Biochemist: The target is a DUF493 domain-containing protein from an Anaerolineaceae bacterium.

Target sequence: MDEQSQPQLEFPLLFPLRIIGEEAEDFEEFVLEIVRRHVPDLLSENVVSRLSREQRYRSISVEFIAQNRAQVDNLCQELSQHKRIKMLL

Starting nanobody, numbered sequentially: QVQLQESGGGLVQPGGSLRLSCAASGSDFYGNNVGWYRQVPGKERELVATILPSGFPTFADSARGRFTISRGNAKNTVYLQMNNLKPEDTAVYYCWSYDILRRDTDTWGQGTQVTVSS

This is the structural model for those sequences.
């Protein structure tokens, strides 16, 4: 019973998403190529890249106006298909 | 003002299961990212599982296939179901929440101990 109910967000809304993977020279461009397929108007000022304290992982934070739940789900699904992407927040 | 309270930890044998709960007091999780972290003494805290406000879950490699995360019917509760537990899962588990709508309310619980030992 508990697993069948989910909180519902009202769209559109400004949606923050953090994408975490192992540090590599091309990681940011790899991530952003995927994100821009789902958010073609993503602005560069809405992207923040941070290296972890141990410098092993890189976090790409994006913010975008999500139009509906399907947009978010489809983006997260595509990101999750890649082994280079470890976690989404 | 918002406080998170974890529960459901304990001692369990290898191969066993536990269900952790995270409950918010004073507000709910509507519009929140919620995550579970764990920490072994002397090591950095590691992210184990997340659930986005959309309901989309992600898991660290160490948890994938064994753990699930879900939201309760009440908007103030998130569960971490841990199956096939192993000694290396022994840690303090912390609930974490970030309110996407307000974008500056990052909250941590006090933790619940999970010990997997025969």
């Amino acid at each position: 019973m508990d697993e069948q109910s989910q909180p519902q967000l009202e769209f559109p809304l400004l949606f923050p998403l953090r994408i975490i993977g192992e540090e590599a020279e091309d990681f940011e461009e790899f991530v952003l190529e995927i994100v821009r397929r789902h958010v073609p108007d993503l602005l560069s000022e809405n992207v923040v890249s941070r290296l972890s304290r141990e410098q092993r992982y890189r976090s790409i934070s994006v913010e975008f106006i999500a139009q509906n739940r399907a947009q978010v789900d489809n983006l997260c699904q595509e990101l999750s298909q890649h082994k280079r992407i470890k976690m989404l927040l | 003002q918002v406080q998170l309270q974890e529960s459901g930890g304990g001692l369990v044998q290898p191969g066993g299961s536990l269900r952790l709960s995270c409950a918010a007091s004073g507000s709910d999780f509507y519009g929140n990212n919620v995550g579970w972290y764990r920490q072994v003494p002397g090591k950095e805290r590691e992210l184990v599982a997340t659930i986005l406000p959309s309901g989309f879950p992600t898991f660290a490699d160490s948890a994938r296939g064994r753990f699930t995360i879900s939201r309760g019917n009440a908007k103030n509760t998130v569960y971490l179901q841990m199956n096939n537990l192993k000694p290396e899962d022994t840690a303090v588990y912390y609930c974490w929440s970030y309110d996407i709508l307000r974008r500056d309310t990052d909250t941590w619980g006090q933790g619940t101990q999970v010990t997997v030992s025969s």

Structural biologist: Every structure and outcome here comes from computation rather than measurement.

Biochemist: In the binder's CDR2, Thr50 hydrogen-bonds to the target's Leu88 backbone and rests against Leu89. Would you estimate that T50K strengthens, weakens or preserves binding?

Structural biologist: Weakens it greatly, by this estimate. No reliable pose emerges, so the new contacts are unknown. A long, charged lysine probably fits poorly against this hydrophobic strand.

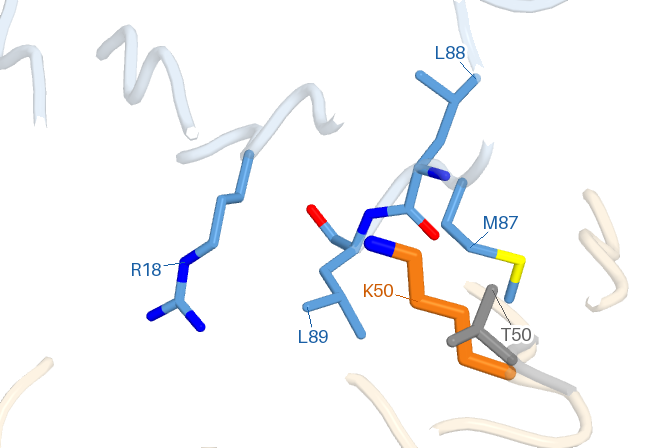
T50K laid onto the earlier pose near target Met87, Leu88 and Leu89, with the old side chain gray, the new orange and target residues blue. These views use one predicted model apiece and draw its polar contacts as dashes; the text follows the consensus of the predictions, so the two can differ.

Biochemist: Gly31 in CDR1 grazes the target's Leu9, while Phe56 in CDR2 lies against its Cys76, Gln77, Ser80 and Leu88. Does G31S/F56T favour or disfavour binding?

Structural biologist: It disfavours predicted binding. Ser31 still only grazes Leu9, and Thr56 keeps just Cys76. The binder's Leu52 picks up some packing, but its Tyr30 and Ser54 lose hydrogen bonds. I suspect the missing ring, though this candidate cannot separate the swaps.

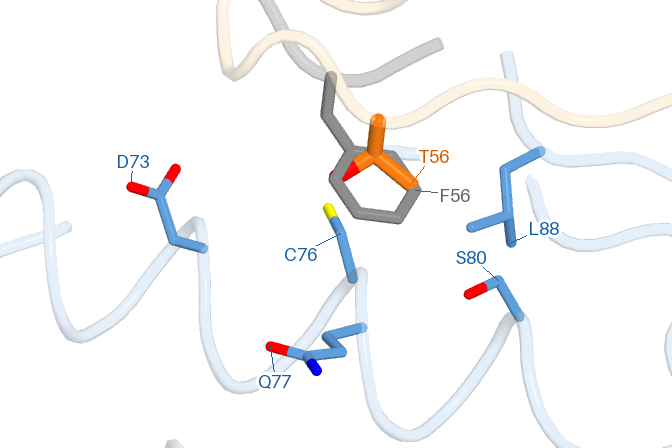
F56T beside target Cys76, Gln77, Ser80 and Leu88.

Biochemist: The binder's Tyr30 touches target Pro7, Gln8 and Leu9, hydrogen-bonding to the Gln8 backbone. Its Thr58 touches target Leu88 and bonds to that backbone. Could Y30F/T58G give a tighter hold?

Structural biologist: No, a much looser hold is predicted, with no dependable pose. Both swaps remove a hydroxyl, and glycine also gives up packing, but either or both could be responsible.

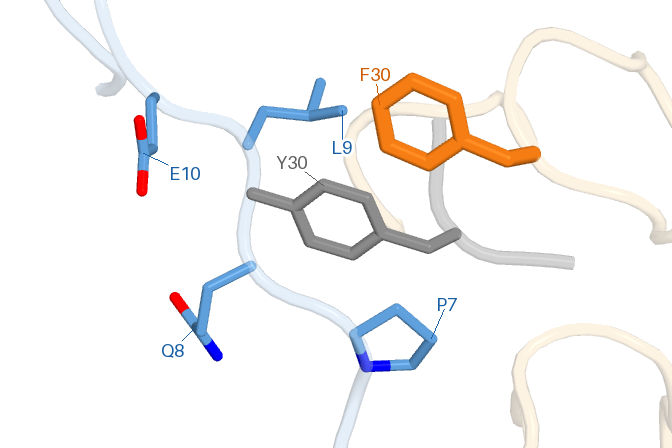
Y30F near target Pro7, Gln8 and Leu9.

Biochemist: Tyr98 in CDR3 has no consistent contact with the target. Does Y98W make the binder less effective?

Structural biologist: No, more effective in the model. Trp98 reaches the target's Pro16, and the binder's Arg103 gains a hydrogen bond to the target's Leu14 backbone. The larger indole probably spans a gap and offers proline a flat face. This becomes the best design so far.

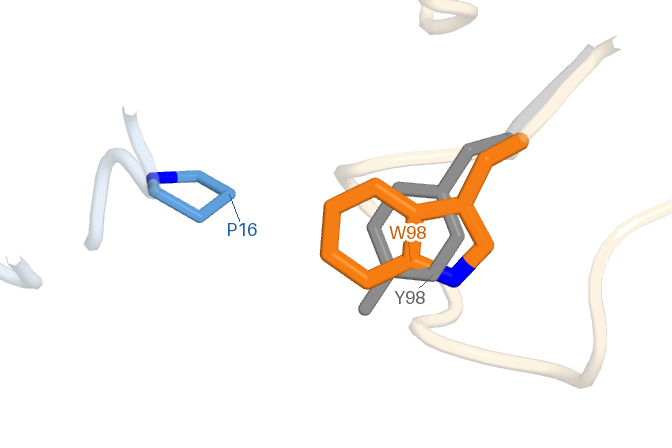
Y98W beside target Pro16.

Biochemist: In that design, CDR1's Tyr30 touches target Pro7, and Gly31 skims Leu9. What is your estimate for Y30S/G31T: stronger, weaker or unchanged binding?

Structural biologist: Stronger, by this estimate, so both swaps carry forward. Ser30 makes no lasting contact and the binder's Arg71 leaves Pro7, but Thr31 settles against Leu9. Threonine's methyl group may suit that leucine, although neither swap is tested alone.

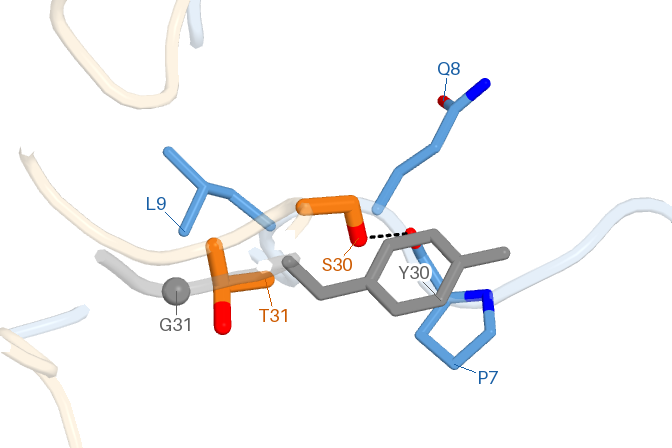
Y30S/G31T near target Pro7, Gln8 and Leu9.

Biochemist: The binder's Trp98 sits against target Pro16. Is W98F favourable or unfavourable for binding?

Structural biologist: Strongly unfavourable, as predicted. Phe98 hardly reaches Pro16, and a hydrogen bond gained between binder Ser54 and target Asp73 does not compensate. Since tyrosine also fell short, the site seems to need tryptophan's size beyond simple aromaticity. Trp98 stays.

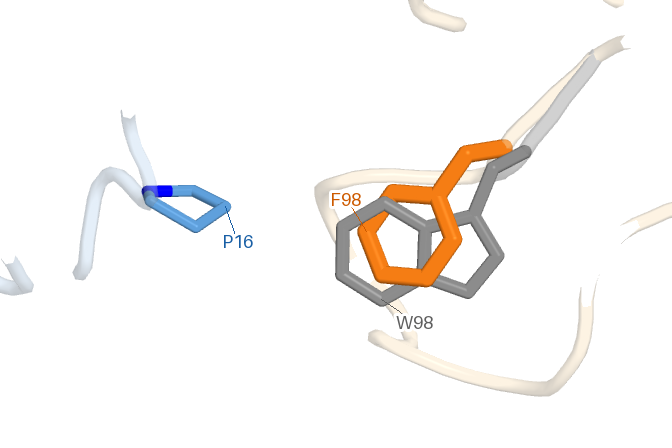
W98F beside target Pro16.

Biochemist: Gly55 in CDR2 just brushes the target's Arg69. Could G55Y tighten the hold?

Structural biologist: No, the modelled hold is looser. Tyr55 hydrogen-bonds to the target's Ser5 backbone and touches Gln6 and Pro7, so the contacts don't explain the loss. Perhaps the loop needs glycine's backbone freedom, or pinning the target's N-terminal stretch carries a cost.

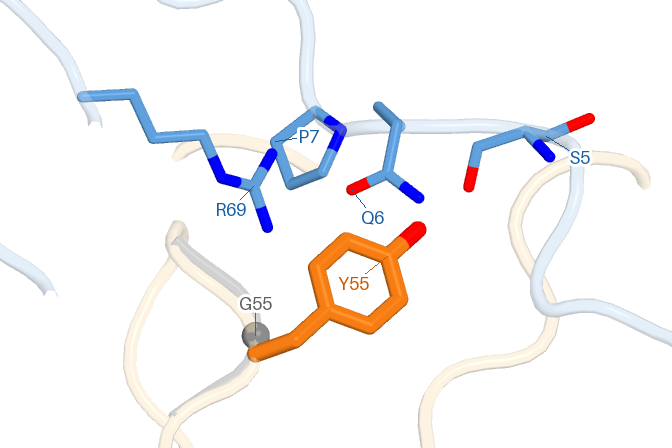
G55Y near target Ser5, Gln6, Pro7 and Arg69.

Biochemist: Arg103 in CDR3 lies along target Leu14 and Pro16, bonds to the Leu14 backbone and forms a salt bridge with Glu63. Does R103M render the binder less effective?

Structural biologist: Yes, it is expected to be less effective. Met103 preserves the packing but loses both polar interactions. That suggests arginine's charged head matters as well as its greasy stem.

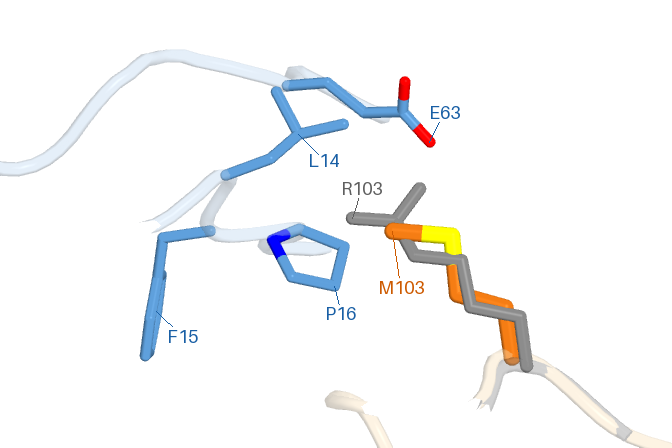
R103M near target Leu14, Pro16 and Glu63.

Biochemist: Thr58 in CDR2 now touches target Met87 and Leu88, with its hydrogen bond to the Leu88 backbone. Would T58F strengthen, weaken or preserve binding?

Structural biologist: Weaken it, by this estimate. Phe58 touches more of the target, adding Ser80, Ile85 and Lys86, but cannot make that side-chain hydrogen bond. The pose moves, and the binder's Phe56 loses Leu88 while its Ser54 bonds to target Asp73. The extra bulk probably displaces a better arrangement.

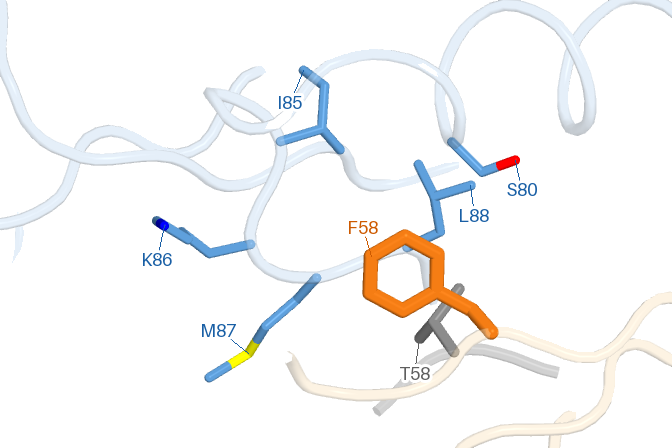
T58F among target Ser80, Ile85, Lys86, Met87 and Leu88.

Biochemist: The binder's Thr50 also bonds to that Leu88 backbone, and leans on target Leu89. Does T50V favour or disfavour binding?

Structural biologist: It disfavours binding in the prediction. Val50 retains Leu89, but the hydrogen bond disappears and the binder's Phe56 again loses Leu88. Valine is nearly threonine's shape, which points to the hydroxyl as the useful feature.

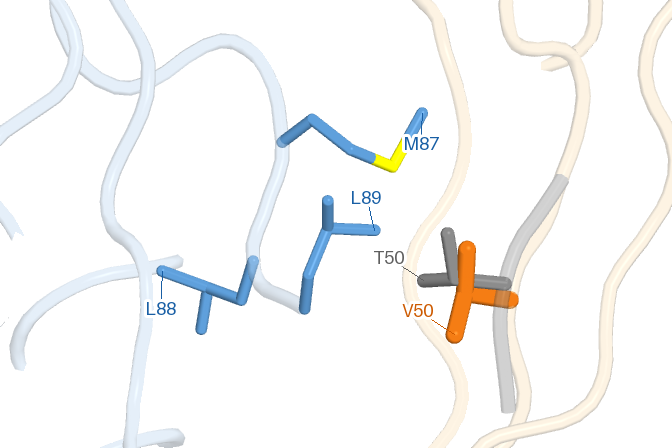
T50V beside target Met87, Leu88 and Leu89.

Biochemist: Pro53 in CDR2 rests on the target's Leu9. Could P53A give the binder a firmer grip?

Structural biologist: Yes, a firmer grip is predicted. Ala53 keeps Leu9, while the binder's Ser54 gains target Phe15 and its Ile100 gains Leu9, though its Thr58 loses Met87. Removing proline's ring may let the loop settle more comfortably. The swap joins the best design so far.

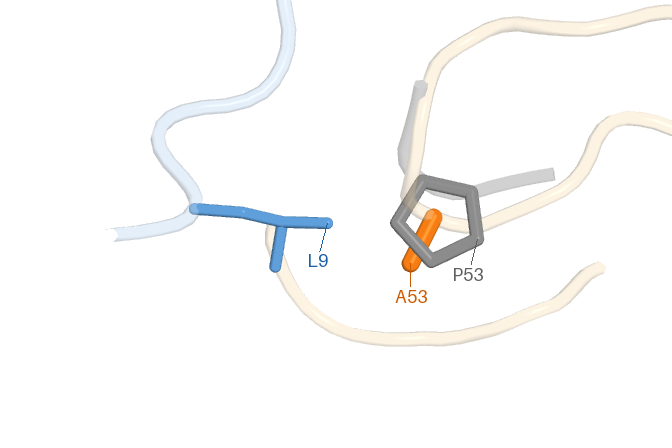
P53A beside target Leu9.

Biochemist: That leaves the binder's Thr58 touching target Leu88 and bonded to its backbone. Does T58N make binding less effective?

Structural biologist: No, it is computed to be about equally effective. Asn58 makes both interactions, its amide presumably standing in for the hydroxyl. A compact hydrogen-bonding side chain seems sufficient. With no clear gain, Thr58 stays.

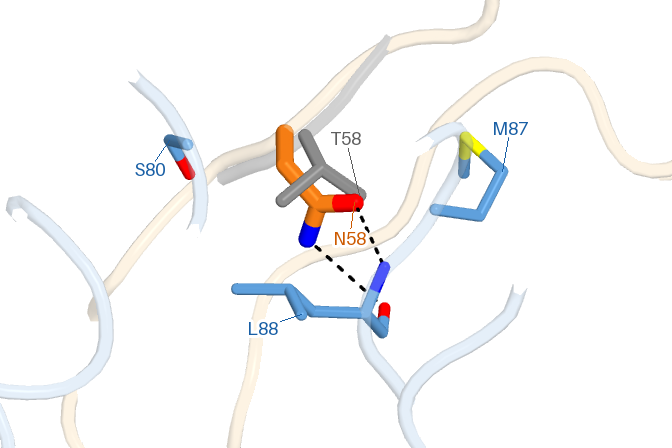
T58N near target Ser80, Met87 and Leu88.

Biochemist: In CDR2, Leu52 contacts target Leu89, while Ser54 touches Phe15 and hydrogen-bonds through its own backbone to Arg69. What do you estimate L52V/S54A does to binding?

Structural biologist: Weakens it, by this estimate. Those contacts all survive, and Val52 adds target Leu88 while Ala54 adds Val72. The contacts therefore don't account for the decline, and I cannot assign it to either swap.

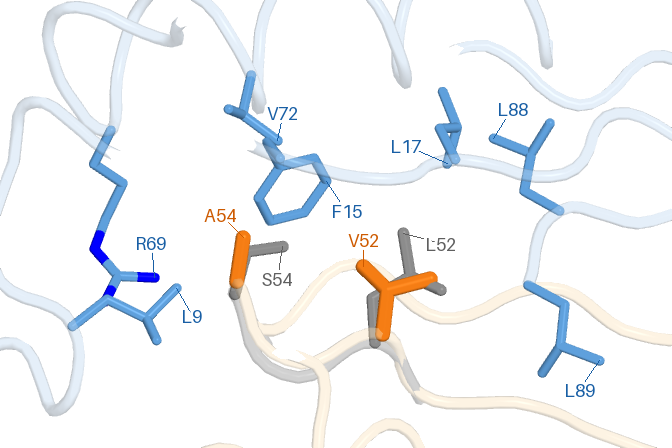
L52V/S54A near target Phe15, Arg69, Val72, Leu88 and Leu89.

Biochemist: Asp28 in CDR1 has no stable contact with the target. Does D28T favour or disfavour binding?

Structural biologist: It does neither in the model. Thr28 makes no stable contact either, so losing the charge probably matters little this far from the target. The swap is not kept.

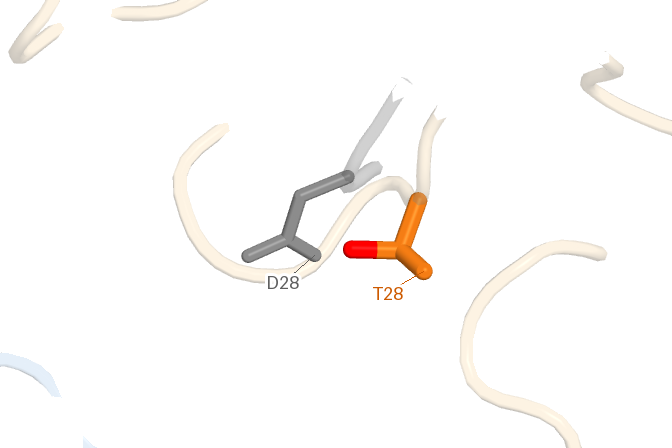
D28T, with no target residue close enough to draw.

Biochemist: The binder's Phe56 covers target Cys76, Gln77 and Ser80 on a helix, plus Leu88 on a strand. Could F56V tighten the hold?

Structural biologist: No, the predicted hold is far looser. Val56 reaches only Cys76, as threonine did earlier. Hydrophobicity alone appears insufficient, and the broad ring is probably needed to bridge helix and strand.

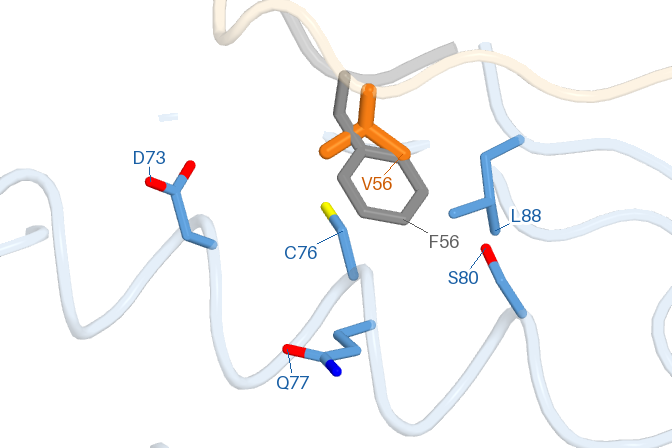
F56V beside target Cys76, Gln77, Ser80 and Leu88.

Biochemist: The binder's Asp28 makes no regular contact, and its Thr58 touches and hydrogen-bonds to target Leu88. Does combining D28T/T58N render it less effective?

Structural biologist: No, about equally effective, as modelled. Thr28 stays clear of the target and Asn58 keeps both Leu88 interactions, just as each does alone. Neither carries forward.

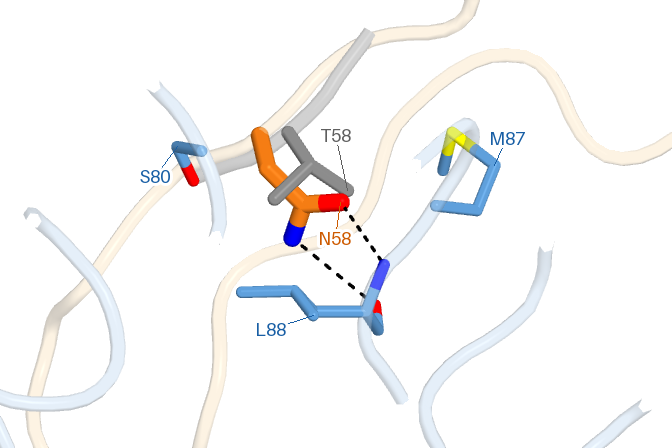
T58N near target Ser80, Met87 and Leu88.

Biochemist: Which design comes out best overall?

Structural biologist: The one carrying Y30S/G31T/P53A/Y98W. It has a confidently modelled interface and is predicted to bind far better than the starting nanobody.

Its sequence is: QVQLQESGGGLVQPGGSLRLSCAASGSDFSTNNVGWYRQVPGKERELVATILASGFPTFADSARGRFTISRGNAKNTVYLQMNNLKPEDTAVYYCWSWDILRRDTDTWGQGTQVTVSS

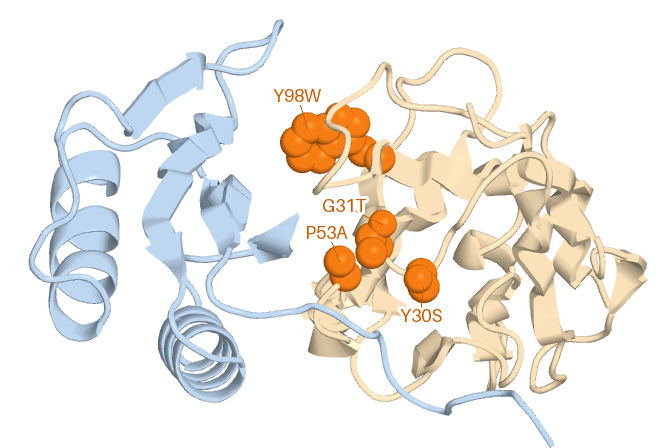
The whole final complex, with the target pale blue, the binder pale orange and side chains that differ from the start as orange spheres.

Biochemist: What does this target want from a binder?

Structural biologist: The predictions favour compact hydrogen-bonding side chains facing the target's Leu88 backbone: threonine at binder position 50, and threonine or asparagine at 58. They favour two large aromatics, Phe56 across the target's helix and Leu88, and Trp98 against its Pro16. The binder's Arg103 adds both packing and charge pairing with target Glu63. Around target Leu9, they prefer the binder's small Ala53 and its Ser30 and Thr31 as a pair.

The binder's Leu47, Trp96 and Ile100 also supply hydrophobic contacts, and its Asp61 pairs with target Lys86, but their importance is untested.

The predictions argue against lysine or valine at binder position 50, large rings at 55 or 58, shrinking 56 or 98, methionine at 103, and the L52V/S54A pair. Touching more of the target does not by itself improve predicted binding, especially when a hydrogen bond to its backbone is given up.